Engineer: The target is a DUF2383 domain-containing protein from Cupriavidus: MLAALGDLAALCGQALEAASVSAADPQLRALLIHRANLQRRAAADLSQRAAGAPGAAPQGDGAAHRERPGDTPLQLACRRAGRSVAACGALLRGELDDPMLRPWLIRYYHEAADLLRVLEQLTREQYPATTRRSPSRPTVNRPLPHR

The starting nanobody, numbered sequentially along its chain, is: QVQLQESGGGLVQAGGSLRLSCAASGNVFSIYATGWYRQAPGKERELVASILRNGVILYADSVKGRFTISRDNAKNTVYLQMNSLKPEDTAVYYCAAAVGRRTLRQLLYPEGYDYWGQGTQVTVSS

The predicted pose of the binder on its target:
Amino acid sequence: MLAALGDLAALCGQALEAASVSAADPQLRALLIHRANLQRRAAADLSQRAAGAPGAAPQGDGAAHRERPGDTPLQLACRRAGRSVAACGALLRGELDDPMLRPWLIRYYHEAADLLRVLEQLTREQYPATTRRSPSRPTVNRPLPHR
Amino acid sequence: QVQLQESGGGLVQAGGSLRLSCAASGNVFSIYATGWYRQAPGKERELVASILRNGVILYADSVKGRFTISRDNAKNTVYLQMNSLKPEDTAVYYCAAAVGRRTLRQLLYPEGYDYWGQGTQVTVSS
Repeated sequence: MLAALGDLAALCGQALEAASVSAADPQLRALLIHRANLQRRAAADLSQRAAGAPGAAPQGDGAAHRERPGDTPLQLACRRAGRSVAACGALLRGELDDPMLRPWLIRYYHEAADLLRVLEQLTREQYPATTRRSPSRPTVNRPLPHR
Repeated sequence: QVQLQESGGGLVQAGGSLRLSCAASGNVFSIYATGWYRQAPGKERELVASILRNGVILYADSVKGRFTISRDNAKNTVYLQMNSLKPEDTAVYYCAAAVGRRTLRQLLYPEGYDYWGQGTQVTVSS
């Protein structure tokens, strides 16, 4: 389970980096690159922790992976972040051998959940839903501080 | 129309903590997002953190892991908990509110916000 979470974090980081390459907005690009780096660090940490533990084979879940040709890097990152949140939650409900692992998993869970919320919002904005009923028209009002 | 009142700034040693508060009044139900910006002397105003009505949170890279934004809907107040403060965090911190729907891209820029507080000084000494 720990190694599988590490693989999901690494795959999420790869998709975030790919999404950053296609992002035209410089602040959005920087946000995506930073989140990719955080996922890569988490993957490395998880890989180190898994190497020191007795290897339990990850539970296979290929049916839950519905990756299709044509998915954008942003959509892939969103799906992989969702799987990371679910996998991390499952680990936190179970017994943990390393007493320092639980605090680390709690921090990662919150980071992955925050990331997922950001990615879900970005996907809704950039990949229009065919059935969404939402007053989503952006309104930009300039502040007039010197008036 | 929305009024924002910041509080909680001050002088703190490096490594220390502060909690900023932004109390909103007026037409608070129209607020789509509330955020914190900061401006150091000679620099442009930059995003620190923002929280949307639906709970989505944005952080600047420079503060992620050290700062936490939160909201108390009963008090119409947004908080910024700042931990592990560094001298480069020294700035005037402004609360800002966006009225009406915005994209995440718009909320990364000060132009995406309609109302601003007067600012509160945060000074981190080395």

Analyst: All structures and shifts in binding here are predictions, not measurements.

Engineer: True or false: A33V/A98S/T103S/Y109R makes the nanobody a weaker binder.

Analyst: True, it is predicted to be weaker. Ala33 is in CDR1 and the others in CDR3. Neither version has a reliable placement on the target, so contacts cannot say why.

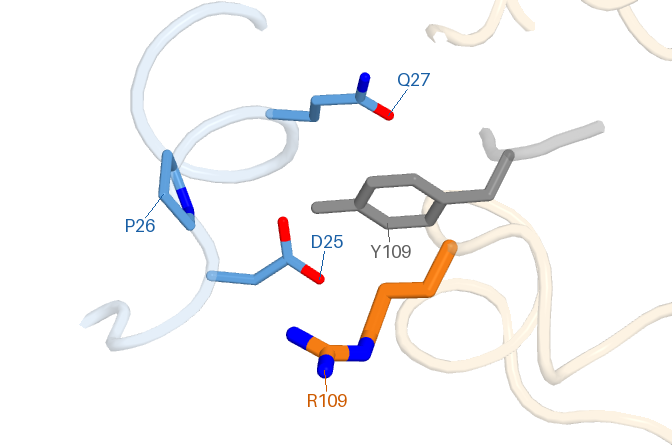
Y109R near target Asp25, Pro26 and Gln27, with the old side chain gray, the new one orange and target residues blue. Only one of the repeated predictions is pictured each time, with dashes for its possible hydrogen bonds; the discussion ignores those that don't recur across predictions.

Engineer: With T103S alone, is binding tightened or loosened?

Analyst: Seemingly neither, as modelled. Removing a methyl group from CDR3 leaves the placement uncertain, and the starting design remains the current lead.

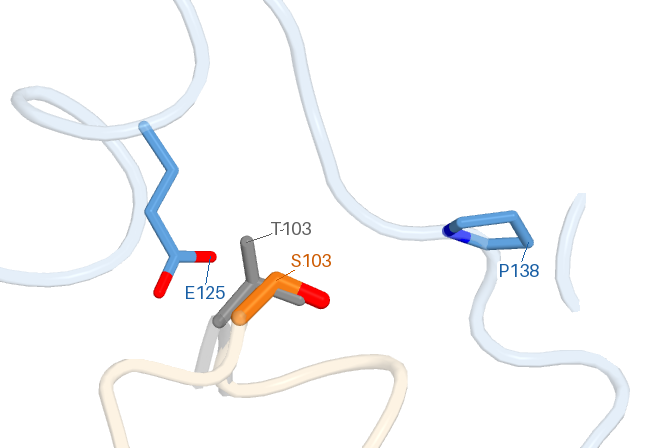
T103S with target Glu125 and Pro138.

Engineer: Rate L104M/L108Y/Y109M/D114A as a modification to binding.

Analyst: Harmful, the prediction suggests. This step swaps three bulky CDR3 side chains and removes a negative charge, with no dependable contacts to show which matters.

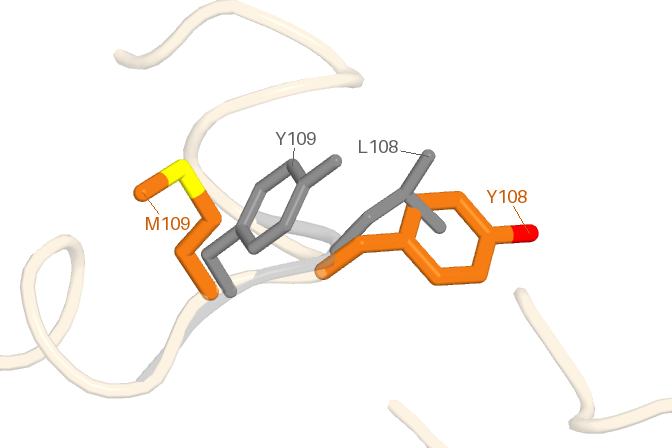
Y109M and L108Y, with the old binder laid onto the new pose.

Engineer: True or false: N54T/V56I/R101Y/E111Y weakens binding.

Analyst: True, computed binding weakens. CDR2 becomes a little more hydrophobic and CDR3 trades two charges for aromatic rings, but no clear interface emerges to explain the loss.

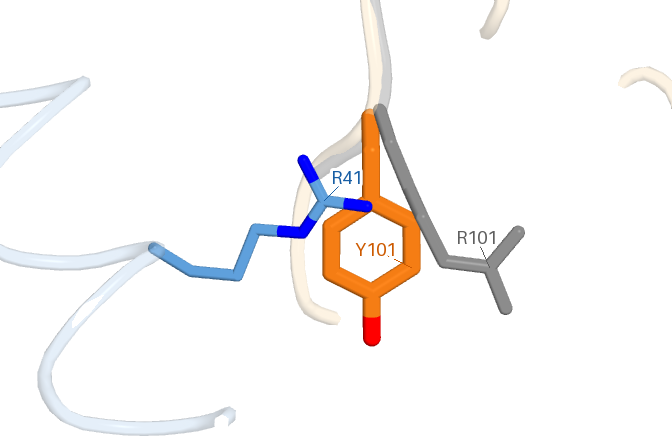
R101Y with target Arg41, the old binder laid onto the new pose.

Engineer: Does Y109N tighten or loosen binding?

Analyst: It loosens it, by the look of the prediction. A small amide replaces a CDR3 ring. The placement is still unresolved, though this isolated change suggests the tyrosine is useful.

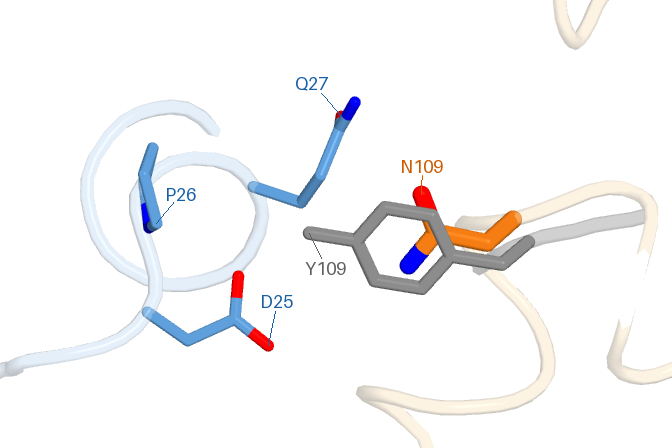
Y109N with target Asp25, Pro26 and Gln27.

Engineer: How do you rate N54F?

Analyst: Most likely harmful to predicted binding. A polar CDR2 amide becomes a hydrophobic ring, again without trustworthy contacts to interpret. The starting design is still the current lead.

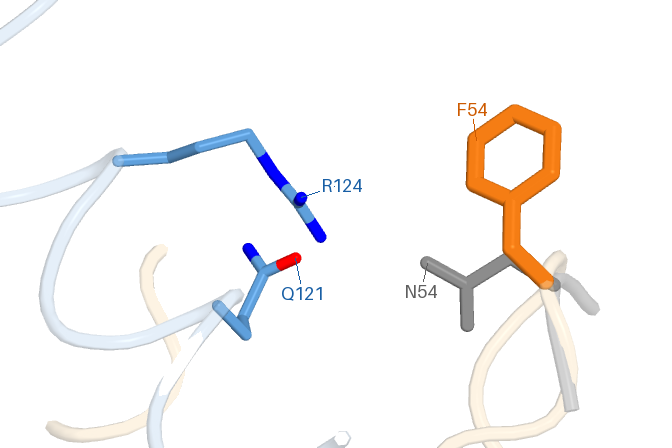
N54F with target Gln121 and Arg124.

Engineer: True or false: I57R/Y59N/R101K/R105T makes it a weaker binder.

Analyst: False, it is predicted to become far stronger, and it now adopts a defined pose. In CDR2, Arg57 grazes target Asp114 and Val118, and Asn59 brushes target His34. In CDR3, Thr105 rests against target Asp25, while Lys101 makes no lasting contact.

Arginine may complement the acidic Asp114, and compact threonine may fit well beside Asp25, but no single change can take the credit. All four carry forward in the current lead.

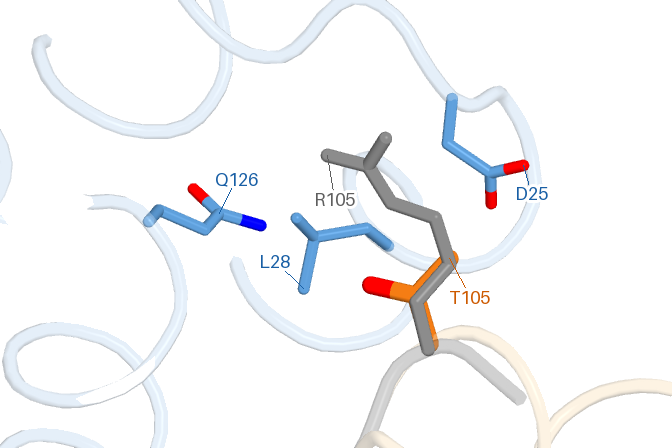
R105T with target Asp25, Leu28 and Gln126.

Engineer: With T105I, is binding tightened or loosened?

Analyst: Greatly loosened, as modelled. Binder Thr105 sits against target Asp25, and with isoleucine the whole pose becomes uncertain. Both side chains are branched, so the lost hydroxyl or the extra bulk beside a carboxylate may be responsible.

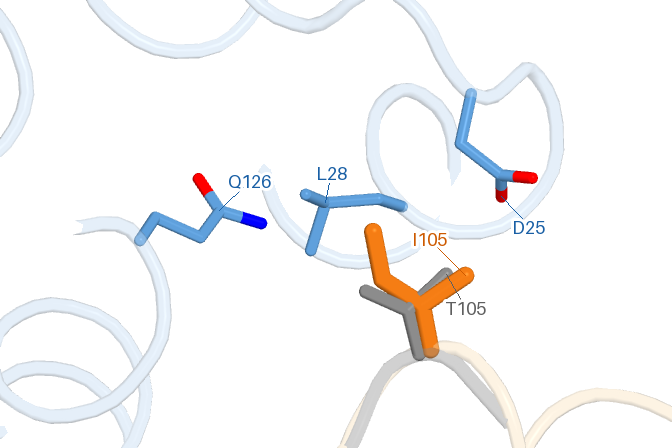
T105I laid onto the earlier design's pose, with target Asp25, Leu28 and Gln126.

Engineer: Rate L104T for its effect on binding.

Analyst: Very harmful, by prediction. Leu104 in CDR3 nestles against target Val118, Gln121 and Leu122, and its backbone hydrogen-bonds to Glu125. With threonine there is no settled placement. The shorter, more polar side chain probably cannot cover that largely hydrophobic helical patch.

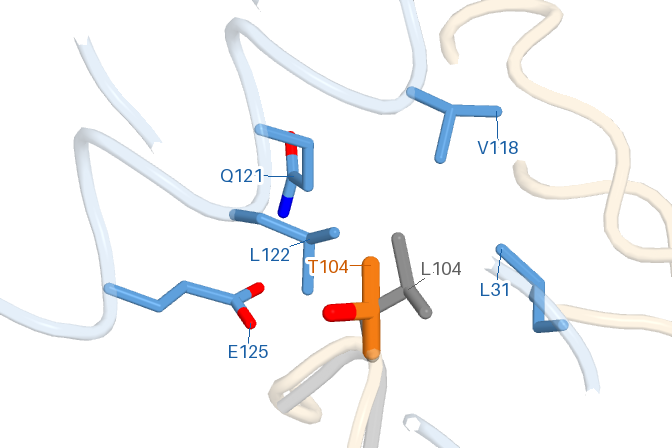
L104T laid onto the earlier design's pose, with target Val118, Gln121, Leu122 and Glu125.

Engineer: True or false: R57T/R102G/T105F/Y109R weakens binding.

Analyst: True, predicted binding is far weaker, and the pose is no longer reliable. In the current lead, Arg57 lightly touches target Asp114 and Val118, and Arg102 skims target Glu125. Binder Thr105 meets target Asp25, while Tyr109 hydrogen-bonds to that aspartate and lies against it and Gln27. Losing two positive charges near acidic residues could hurt, as could disturbing the fit around Asp25, but this step cannot separate them.

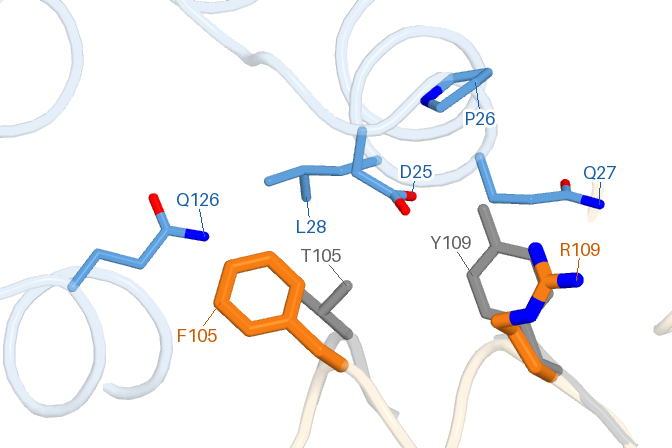
T105F and Y109R laid onto the earlier design's pose, with target Asp25, Gln27 and Leu28.

Engineer: Is binding tighter or looser with L104N?

Analyst: Much looser, the prediction suggests. The leucine's packing against target Val118, Gln121 and Leu122 gives way to an uncertain placement. Asparagine is close to leucine in size but polar, so, like threonine, it points to a need for hydrophobic surface here.

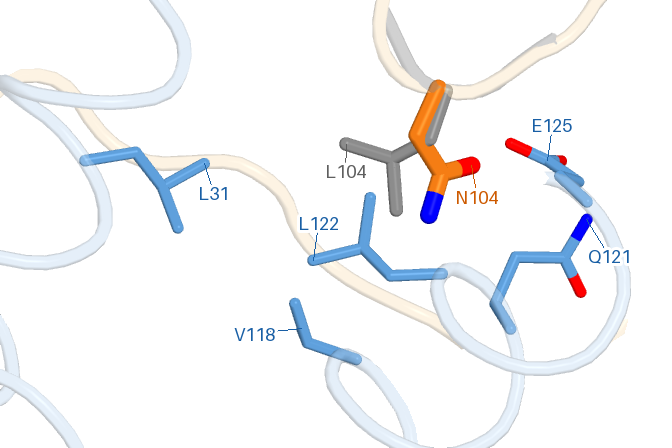
L104N laid onto the earlier design's pose, with target Val118, Gln121 and Leu122.

Engineer: Rate Y109W as a modification.

Analyst: Most likely very harmful to computed binding, with no dependable pose remaining. Tryptophan is still aromatic, but it is larger and lacks tyrosine's hydroxyl. It may be unable to keep the hydrogen bond to target Asp25 while fitting against Gln27.

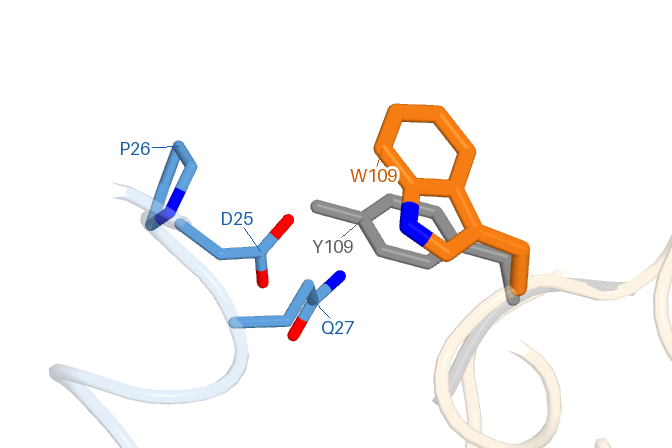
Y109W laid onto the earlier design's pose, with target Asp25, Pro26 and Gln27.

Engineer: True or false: N54Q/L58M/N59Y/L104W makes it a weaker binder.

Analyst: True, it is modelled as far weaker and loses its defined placement. In the current lead, Asn54 hydrogen-bonds to target Gln121 and has a backbone hydrogen bond with Arg117. Binder Leu58 grazes target Leu31 and Val118, and binder Asn59 grazes His34. Tryptophan may be too large for the patch Leu104 covers, or the longer glutamine may misalign a hydrogen bond, but neither change is isolated.

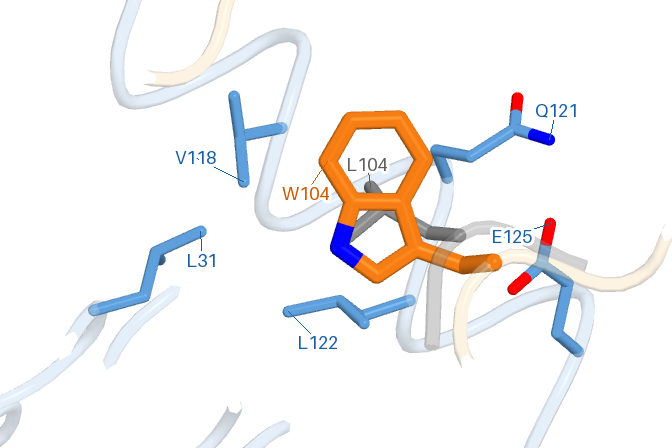
L104W laid onto the earlier design's pose, with target Leu31, Val118, Gln121 and Leu122.

Engineer: With T103S on the current lead, is binding tightened or loosened?

Analyst: Tightened, by the look of the prediction, so it carries forward. Binder Thr103 presses against target Glu125, whereas serine only brushes it. Dropping the methyl may ease the loop's fit, though the contacts alone do not explain the gain. The same change is about neutral in the starting design, so its value seems to depend on the surrounding sequence.

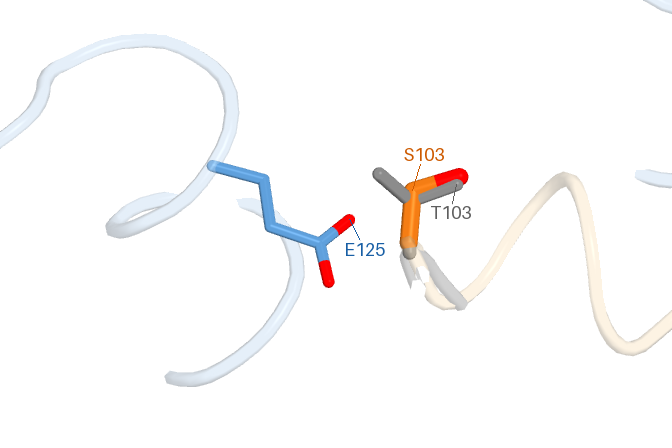
T103S with target Glu125.

Engineer: Rate E111K as a modification to binding.

Analyst: Beneficial, as predicted, and it joins the current lead. Neither glutamate nor lysine at this CDR3 position keeps in contact with the target, but binder Leu104 regains packing against target Val118. The effect may be indirect, through loop shape or a charge better suited to the site's acidic residues.

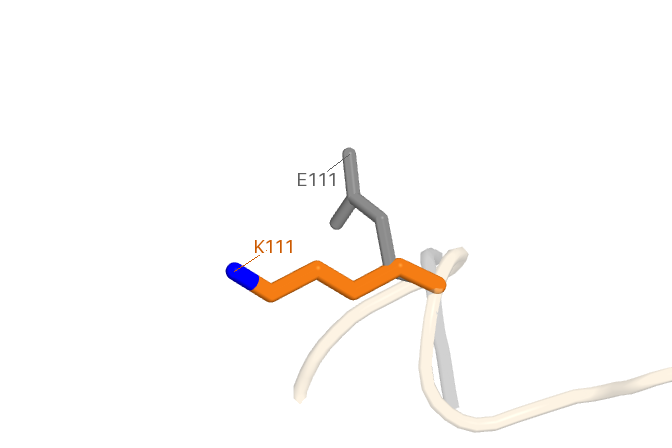
Close-up of E111K.

Engineer: Which design is best overall?

Analyst: The one carrying I57R/Y59N/R101K/T103S/R105T/E111K. It is predicted to bind far better than the start, with moderate confidence in its interface: QVQLQESGGGLVQAGGSLRLSCAASGNVFSIYATGWYRQAPGKERELVASILRNGVRLNADSVKGRFTISRDNAKNTVYLQMNSLKPEDTAVYYCAAAVGKRSLTQLLYPKGYDYWGQGTQVTVSS

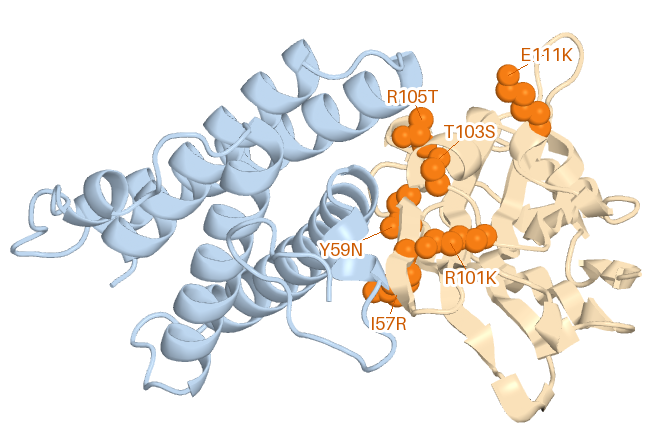
The final complex, with the target pale blue, the binder pale orange and side chains that differ from the start as orange spheres.

Engineer: What does this target want from a binder?

Analyst: The predictions favor a hydrophobic center with polar partners around it, on a mostly helical site. In CDR3, that means Leu104 against target Val118, Gln121 and Leu122, with its backbone bonded to Glu125, and Leu108 against target Gln27 and Leu28. The target's loop residue Asp25 is best met by a small polar Thr105 and a hydrogen-bonding Tyr109.

Beyond CDR3, binder Tyr32 and Asn54 hydrogen-bond to target Gln121, and Val56 lies against target Arg117 and Val118. Binder Arg57 forms a salt bridge with target Asp114, and framework Asp61 hydrogen-bonds to target His34. In this setting, the predictions also favor binder Ser103 and Lys111, despite little or no direct contact.

They disfavor polar replacements for binder Leu104, isoleucine at 105, phenylalanine at 54, and asparagine or tryptophan in place of Tyr109.